The target was a DUF2203 domain-containing protein from an Omnitrophica bacterium.

Target sequence: MNQLKTFTVEEANRLIPKLTEKVTEIQRLQQEILTKEVEIDALELVSAKGREKKPPRELAEEIEVYQECVDRYDSLIDEIYKMGCFLKDAEAGLVDFYAVYQGRVVYFCWKLGEERVGFWHEVGRGYAYREPLLQEGEKESSG

Starting minibinder sequence: MIKFYGEKVRDIEVRGHRFRLLIALSEDDIFFVVTYSYEKEEVVVDEVFGSIDDAFKFIRSFI

Structure prediction before any mutation:
Amino acid sequence: MNQLKTFTVEEANRLIPKLTEKVTEIQRLQQEILTKEVEIDALELVSAKGREKKPPRELAEEIEVYQECVDRYDSLIDEIYKMGCFLKDAEAGLVDFYAVYQGRVVYFCWKLGEERVGFWHEVGRGYAYREPLLQEGEKESSG
Amino acid sequence: MIKFYGEKVRDIEVRGHRFRLLIALSEDDIFFVVTYSYEKEEVVVDEVFGSIDDAFKFIRSFI
């Protein structure tokens, strides 16, 4: 009995709209988190220079926003994992799905912006080695 | 003569490229932003800003 959740192409394709939404937001949050870290660095310099007895309200508020961004980012990562998918590279938008292909366990490979799962690669390899999927029915009218 | 109050240094990664970003604040409230590219092995940003808002605009455009 297979104890590993594996996907057919159709199962993976049904997840793409939701994955697109989540990965796009993850990328936005990555940029926002980094931006906030650098902005907070600058605010800390201002706060320290003023020798304020308490941090400025802007600094405390920005730290709260930063933490909310981190929490949301982590939540989205967890949601993708609970869908049975693996976000391999958030910046490139790469998601892998375990699948059985030609009698072997492989990854189906999807990149943000692709409308369908169209590639696979071996579990020990990555995006650079992905191969096109040749599925019956999908290629019957390639002429 | 510009006297520096303090600085923050952070290694960052932007679109797959690694940088060392320095933000410094002078006693006259001038922000200095210096960014070194590890891949190019050279400073790629060396800018001054008269306000934190202008520094933030730059940070947001760089990242």
């Amino acid at each position: 009995m297979n104890q590993l959740k594996t996907f057919t192409v159709e199962e993976a394709n049904r997840l793409i709209p939701k994955l697109t939404e989540k990965v796009t937001e993850i990328q936005r949050l990555q940029q926002e988190i980094l931006t906030k870290e650098v902005e907070i660095d600058a605010l800390e310099l201002v706060s320290a220079k003023g020798r304020e007895k308490k941090p400025p309200r802007e600094l405390a508020e920005e730290i709260e926003v930063y933490q909310e961004c981190v929490d949301r980012y982590d939540s989205l990562i967890d949601e993708i994992y609970k869908m049975g998918c693996f976000l391999k590279d958030a910046e490139a938008g790469l998601v892998d799905f375990y699948a059985v292909y030609q009698g072997r366990v492989v990854y189906f490979c999807w990149k943000l912006g692709e409308e369908r799962v169209g590639f696979w690669h071996e579990v020990g390899r990555g995006y650079a080695y992905r191969e096109p999927l040749l599925q019956e029915g999908e290629k019957e009218s390639s002429g | 003569m510009i006297k520096f109050y303090g600085e923050k240094v952070r290694d960052i990664e932007v679109r797959g490229h690694r940088f060392r970003l320095l933000i410094a604040l002078s006693e006259d409230d001038i922000f200095f932003v210096v960014t070194y590219s590890y891949e190019k092995e050279e400073v790629v940003v060396d800018e001054v800003f008269g306000s934190i808002d202008d520094a933030f605009k730059f940070i947001r455009s760089f990242i």

All structures were generated by a model, and all effects on binding were predicted from them rather than measured.

## Round 1: Lys8 and Phe56

The binder first received Lys8→Leu + Phe56→His. Lys8, on its first strand, lay against target Asp41 and Leu45 and formed a salt bridge with target Glu44. Phe56, on its helix, packed against target Glu39 and Leu43.

Predicted affinity decreased sharply, so the starting design remained the running best. The variant could not be placed reliably on the target. Losing a charge pair and a large nonpolar surface together may have been too costly.

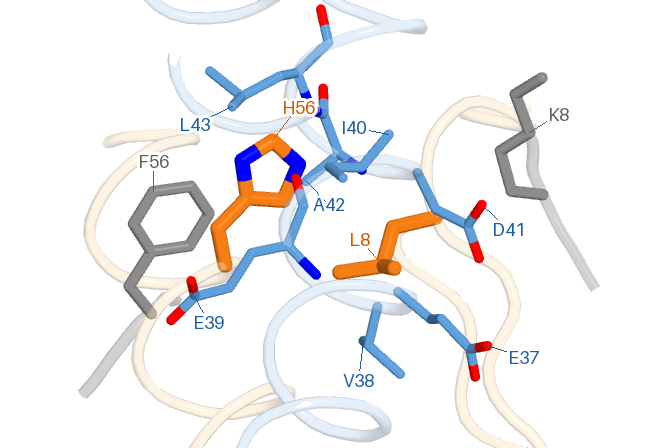
Lys8→Leu + Phe56→His overlaid on the earlier pose near target Glu37 through Leu43, with old side chains gray, new ones orange and target residues blue. Dashes in these pictures mark polar contacts in a single prediction; the text counts only contacts that most of the models share.

## Round 2: Arg10 and Phe56

Arg10→Val + Phe56→Ile replaced a first-strand arginine that formed salt bridges with target Glu37 and Asp41, along with the ring resting on target Glu39 and Leu43.

The pair was computed to be unfavorable and was dropped. Binder Val10 made no consistent contact, while Ile56 reached target Glu39 but not Leu43. Both side chains were probably too short, and valine offered no charge to the acidic patch.

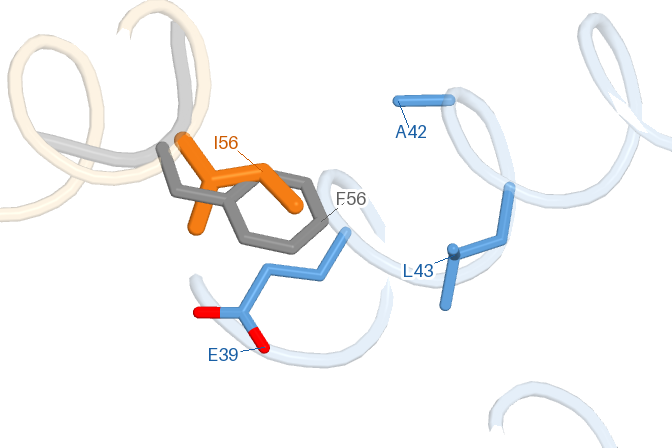
Phe56→Ile beside target Glu39, Ala42 and Leu43.

## Round 3: Leu25 and Ile52

In Leu25→Met + Ile52→Val, the second-strand leucine had touched target Leu45, Val46 and Lys49, and the helix isoleucine had touched target Ala42 and Leu43.

These mutations were expected to reduce affinity greatly and were not kept. No dependable binding geometry emerged. Both preserved nonpolar character, which suggested that shape mattered at one or both sites: methionine is more flexible than leucine, and valine is smaller than isoleucine.

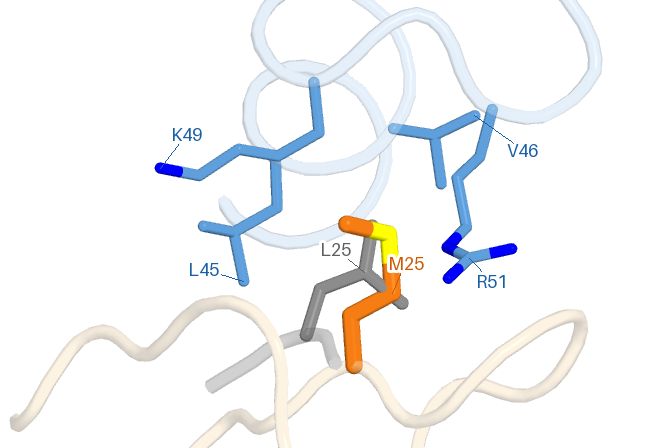
Leu25→Met with target Leu45, Val46, Lys49 and Arg51.

## Round 4: Ala24 and Leu25

Ala24→Asn + Leu25→Pro altered neighbors on the binder's second strand. The alanine only grazed target Leu45, whereas the leucine sat against target Leu45, Val46 and Lys49.

A large decrease in predicted affinity ruled the variant out, and its placement was uncertain. Proline lacks the backbone NH used in strand pairing, so it may have distorted the sheet, although asparagine could also have contributed.

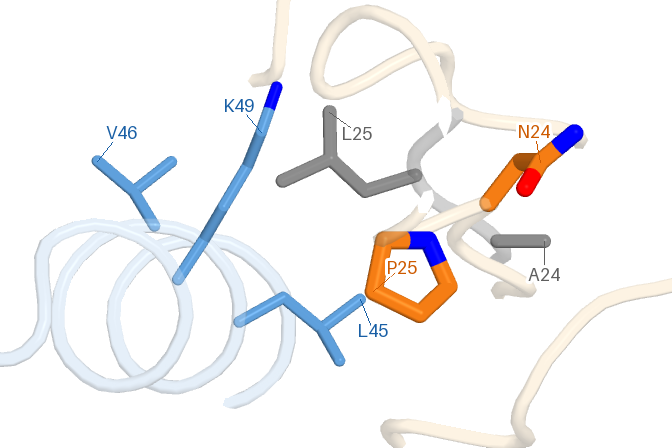
Ala24→Asn + Leu25→Pro superimposed on the earlier pose, with target Leu45, Val46 and Lys49.

## Round 5: Phe56 and Ile59

Two helix residues changed in Phe56→Arg + Ile59→Leu. The phenylalanine had covered target Glu39 and Leu43, and the isoleucine had met target Val38.

The combination was computed to be strongly unfavorable and was discarded. The model gave no trustworthy complex. Arginine might seem a natural partner for target Glu39, but it would probably replace the ring's nonpolar packing poorly. The leucine's effect could not be separated.

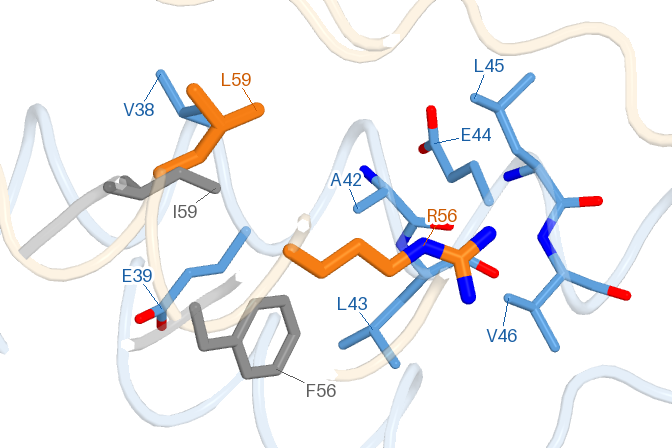
Phe56→Arg + Ile59→Leu laid over the earlier pose, near target Val38, Glu39, Ala42 and Leu43.

## Round 6: Ile52 and Ile63

Next came Ile52→Thr + Ile63→His. Binder Ile52 had rested on target Ala42 and Leu43, while the terminal Ile63 touched target Leu34 and made a backbone hydrogen bond to target Gln31.

Predicted affinity decreased steeply, and the running best stood. The binder shifted, bringing Thr52 against target Val38 and Glu39, with a hydrogen bond to the latter, and leaving His63 without a steady partner. Binder Lys8 gained a salt bridge to target Asp41, but binder Gly16 lost its backbone hydrogen bond to target Glu91. The polar replacements may have removed nonpolar anchors that held the binder in register.

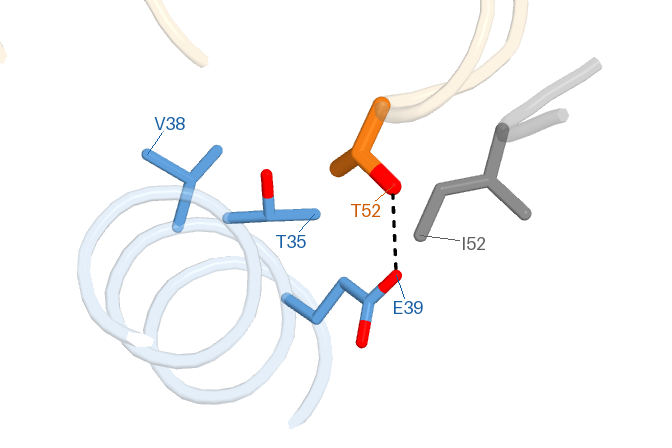
Ile52→Thr with target Thr35, Val38 and Glu39, the old binder overlaid on the new pose.

## Round 7: Arg10 and Ile59

Arg10→Tyr + Ile59→Tyr put aromatic rings in place of the arginine paired with target Glu37 and Asp41 and the isoleucine on target Val38.

The change was expected to reduce affinity and was set aside. Binder Tyr10 touched target Val38 and hydrogen-bonded to target Asp41, and binder Tyr59 reached target Thr35 and Val38. However, the salt bridges from binder positions 8 and 10 disappeared, as did the backbone hydrogen bonds from Gly16 and Ile63. The new packing apparently did not repay those losses.

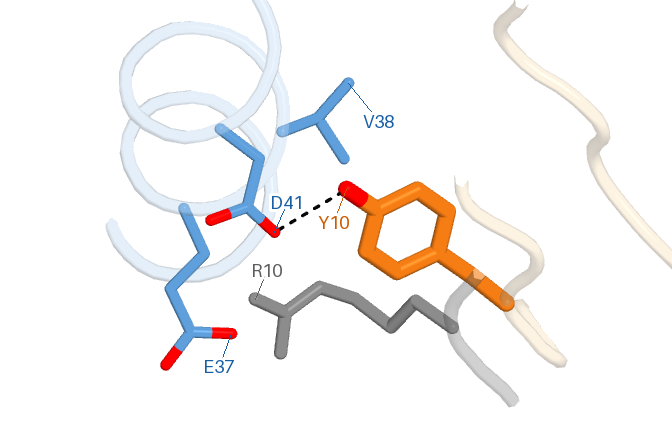
Arg10→Tyr beside target Glu37, Val38 and Asp41.

## Round 8: Leu25 and Glu27

Leu25→Phe + Glu27→Asp enlarged the residue facing target Leu45, Val46 and Lys49, and shortened a loop residue that made a backbone hydrogen bond to that lysine.

This pair was computed to be highly unfavorable and went no further. With no reliable bound arrangement, the cause remained uncertain, but a rigid ring may have crowded a site suited to leucine.

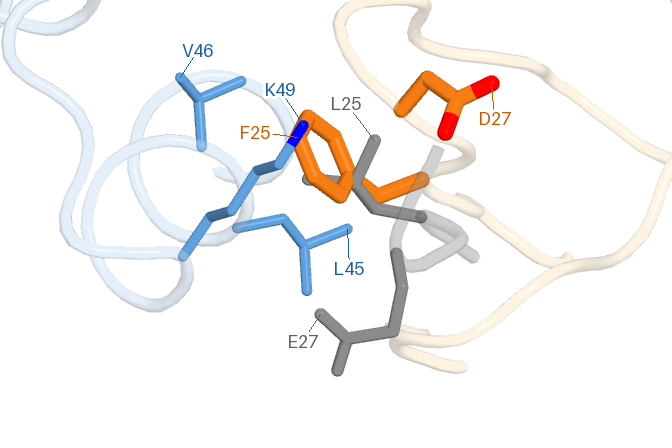
Leu25→Phe + Glu27→Asp with target Leu45, Val46 and Lys49.

## Round 9: Tyr5 and Glu7

On the first strand, Tyr5→Phe + Glu7→Ala removed the hydroxyl from a ring lying against target Lys49 and trimmed a glutamate that brushed target Leu45.

Predicted affinity increased, and the variant became the running best. Binder Phe5 packed against target Ala48 as well as Lys49, while Ala7 remained at the fringe. The less polar ring may have suited the target's alanine methyl and lysine hydrocarbon stem. Removing a negative charge near an acidic helix could also have helped, so neither mutation earned sole credit.

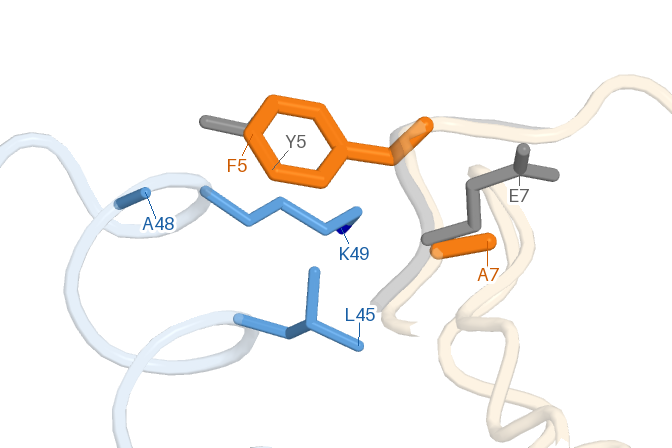
Tyr5→Phe + Glu7→Ala with target Leu45, Ala48 and Lys49.

## Round 10: Val14 and Phe56

The new running best received Val14→Ile + Phe56→Gln. The first-strand valine lightly touched target Leu34 and Glu91, and the phenylalanine lay on target Glu39 and Leu43.

The mutations were computed to be unfavorable and were left behind. Binder Ile14 stayed peripheral. Gln56 touched target Glu39 and hydrogen-bonded to its backbone, but lost target Leu43. As in round 2, this suggested that reaching that leucine was part of the ring's value.

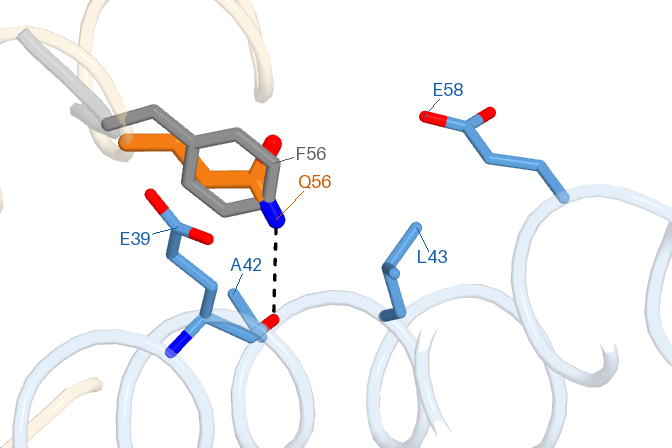
Phe56→Gln near target Glu39, Ala42 and Leu43.

## Round 11: Ala7 and Leu25

Ala7→Leu + Leu25→Phe added bulk at two strand positions. The alanine had skimmed target Leu45, and the leucine had fitted against target Leu45, Val46 and Lys49.

Predicted affinity decreased greatly, so neither was retained. The binding mode was unresolved. Phenylalanine at binder position 25 had now accompanied two large losses, strengthening the case for crowding without isolating it.

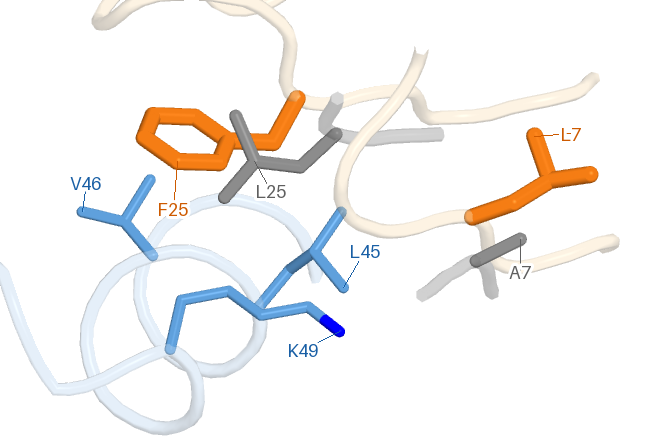
Ala7→Leu + Leu25→Phe beside target Leu45, Val46 and Lys49.

## Round 12: Ser26 and Arg60

Ser26→Pro + Arg60→Glu changed a second-strand serine that by now only grazed target Lys49, together with a helix arginine. That arginine formed salt bridges with target Glu32 and Glu39, touched target Thr35 and lay near the like charge of target Lys36.

Expected to reduce affinity severely, the variant was rejected. It could not be positioned with confidence. Charge reversal probably set the binder against two target glutamates, outweighing any attraction to the lysine, and proline may have strained the strand.

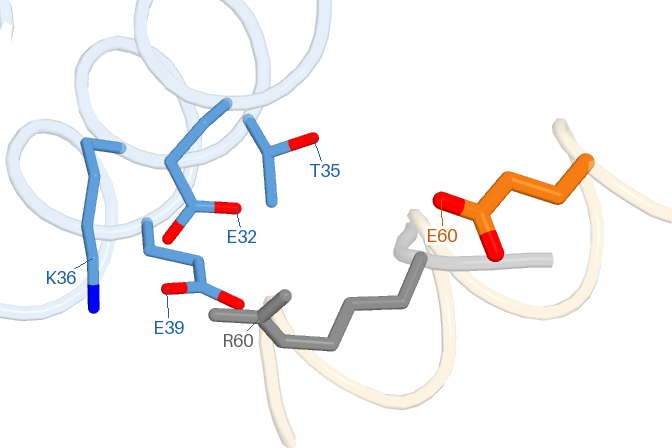
Arg60→Glu overlaid on the earlier pose, with target Glu32, Thr35, Lys36 and Glu39.

## Round 13: Glu27 and Phe31

Glu27→Asp + Phe31→Ile involved the loop residue with a backbone hydrogen bond to target Lys49 and a third-strand ring resting on target Val46.

The result was computed to be very unfavorable, leaving the running best in place. No clear interface was available to inspect. Isoleucine may have lacked the ring's reach, or aspartate may have changed the loop's preferred shape.

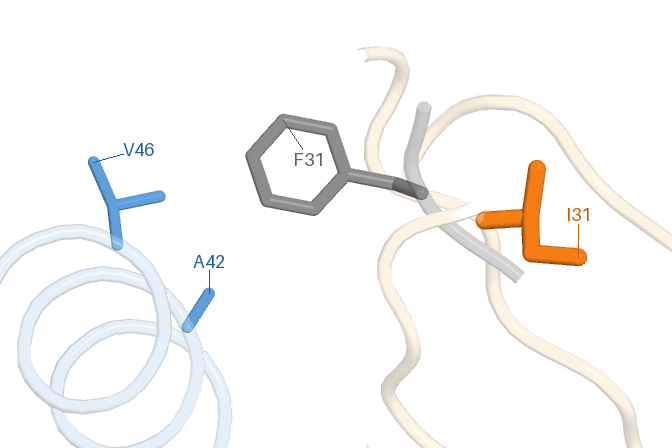
Phe31→Ile with target Ala42 and Val46.

## Round 14: Arg10 and Phe31

With Arg10→Leu + Phe31→Leu, leucines replaced the charged partner of target Glu37 and Asp41 and the aromatic partner of target Val46.

A steep decrease in predicted affinity followed, and both were abandoned. The model found no convincing orientation. Leucine cannot form salt bridges or match a flat aromatic face, so either substitution could have been responsible.

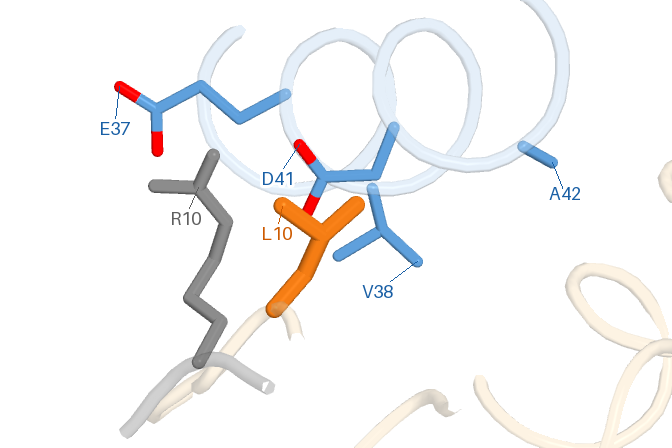
Arg10→Leu superimposed on the earlier pose, with target Glu37, Val38, Asp41 and Ala42.

## Round 15: Lys8 and Ile23

Lys8→Phe + Ile23→Tyr introduced two rings into the binder's sheet. The lysine had lain along target Asp41 and Leu45 while pairing with target Glu44, and the second-strand isoleucine had touched target Val38 and Ala42.

The pair was expected to reduce affinity drastically and was not adopted. Its bound position was uncertain. Phenylalanine could not preserve the salt bridge, and tyrosine may have been too bulky to lie close to the target helix.

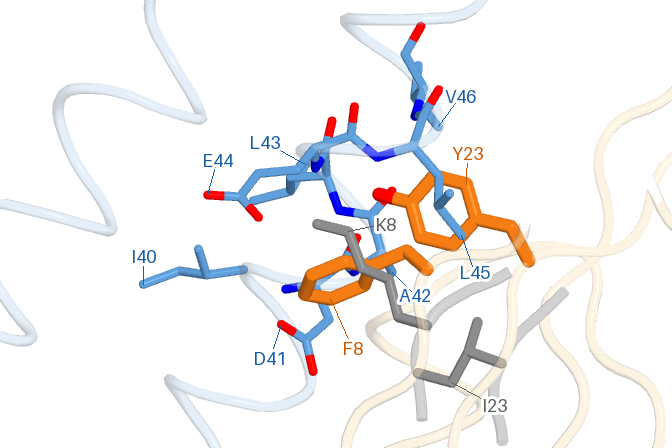
Lys8→Phe + Ile23→Tyr laid over the earlier pose, with target Ile40 through Val46.

## Round 16: Glu13 and Glu27

Glu13→Lys + Glu27→Leu removed two binder acids. Glu13, on the first strand, sat near the like charge of target Glu91, and Glu27 made the backbone hydrogen bond to target Lys49.

Predicted affinity was essentially unchanged, as was the running best. Binder Lys13 removed the like-charge pairing but only brushed target Leu34 and Glu91. Leu27 kept the hydrogen bond, plausibly because a backbone interaction did not need the glutamate's charge.

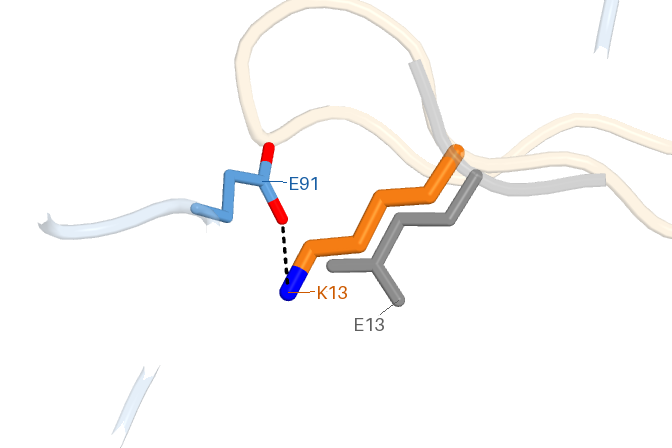
Glu13→Lys beside target Glu91.

## Round 17: Glu13 and Ala55

Glu13→Lys + Ala55→Leu combined the same charge reversal near target Glu91 with enlargement of a helix alanine that had no consistent target contact.

Together they were expected to enhance affinity, and both entered the running best. Binder Lys13 again made only glancing contact, and Leu55 just reached target Ala42. Binder Ile59 gained packing on target Glu39, while binder Ile23 lost its packing on target Ala42.

These small changes did not clearly explain the gain. The neutral result of round 16 pointed toward the leucine, perhaps through adjusted packing between the binder's helix and sheet, but it was never tested alone.

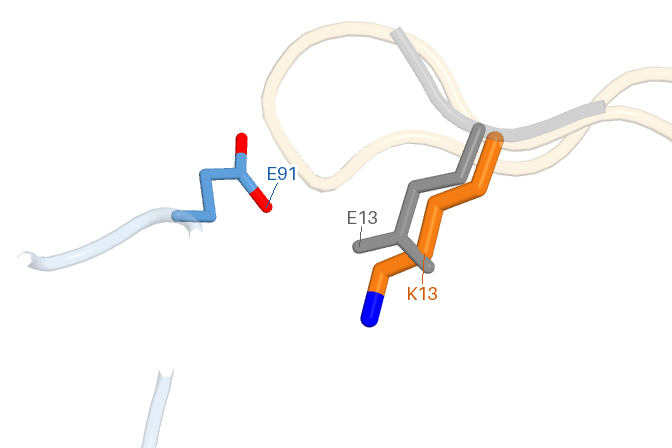
Glu13→Lys shown with target Glu91.

## Round 18: Leu21 and Glu27

Leu21→Met + Glu27→Leu changed a second-strand leucine seated on target Val38 and the loop residue hydrogen-bonded to target Lys49.

The pair was computed to be about neutral and was not carried forward. Binder Met21 only grazed target Val38, and Leu27 again preserved the backbone bond. Nearby nonpolar residues may have made the lighter contact tolerable.

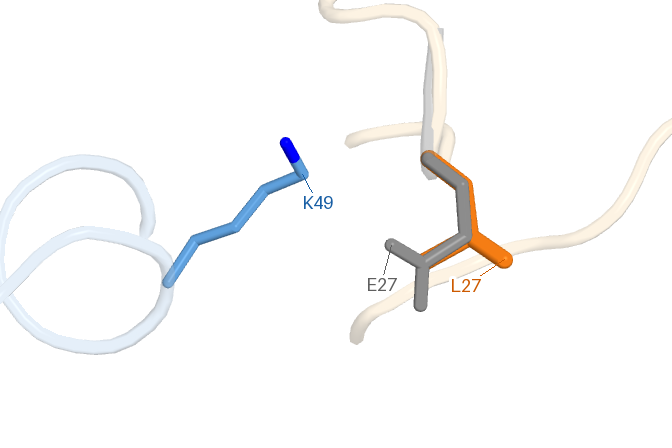
Glu27→Leu beside target Lys49.

## Round 19: Leu21 and Ser61

Leu21→Met + Ser61→Ala paired the substitution facing target Val38 with one at a helix serine that lacked a steady target partner.

Predicted affinity stayed about level, so the running best was retained. Binder Met21 again touched target Val38 lightly, and Ala61 made no lasting contact. Both positions seemed to tolerate these modest changes.

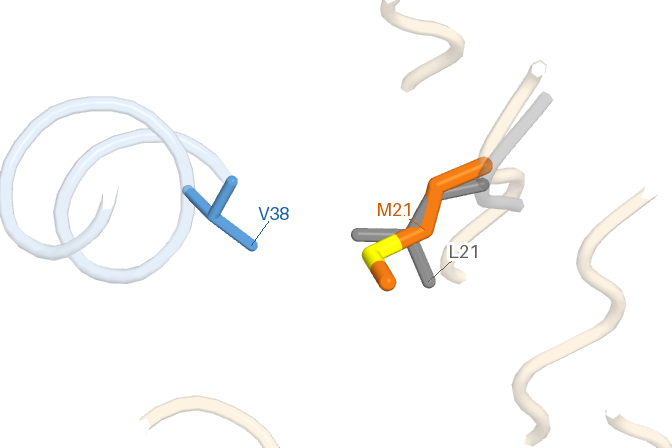
Leu21→Met beside target Val38.

## The resulting design

The best design overall came from round 17. It carried Tyr5→Phe + Glu7→Ala + Glu13→Lys + Ala55→Leu, with a confidently modelled interface and higher predicted affinity than the start.

Final sequence: MIKFFGAKVRDIKVRGHRFRLLIALSEDDIFFVVTYSYEKEEVVVDEVFGSIDDLFKFIRSFI

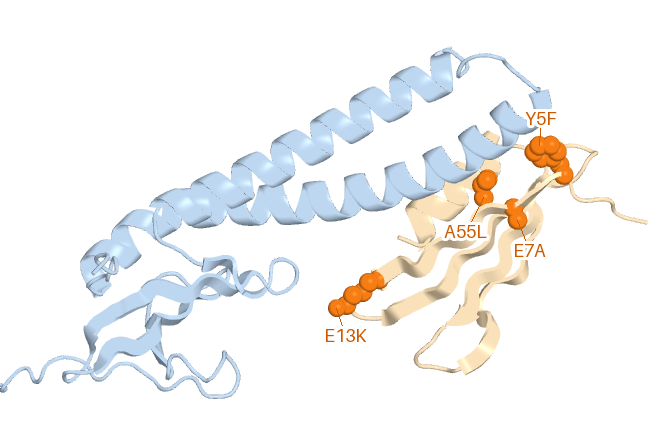
The whole final complex, with the target pale blue, the binder pale orange and side chains that differ from the start as orange spheres.

## What the predictions favored

The predictions favored a binder that covered the nonpolar stripe of one target helix and met the flanking acids with positive charges. Because mutations came in pairs, preferences at single positions remained inferences.

Branched nonpolar side chains supplied much of the packing: binder Ile12 and Ile63 on target Leu34, binder Leu21 and Ile59 on target Val38, binder Ile52 on target Ala42 and Leu43, and binder Leu25 on target Leu45 and Val46. Phenylalanine was favored at binder position 31, against target Val46, and at 56, against target Glu39 and Leu43. The computed gains came from binder Phe5, over target Ala48 and Lys49, together with Ala7, and from binder Lys13 together with Leu55.

The favored charge pairs joined binder Lys8 to target Glu44, binder Arg10 to target Glu37 and Asp41, and binder Arg60 to target Glu39. Binder Asp29, never varied, paired with target Lys49. Backbone hydrogen bonds from binder positions 16, 27 and 63 completed the interface.

The predictions tolerated methionine at binder position 21, leucine at 27 and alanine at 61. They argued against removing the positive charges at 8, 10 or 60, replacing Leu25, Phe31, Ile52 or Phe56 even with other nonpolar residues, and placing proline in the second strand.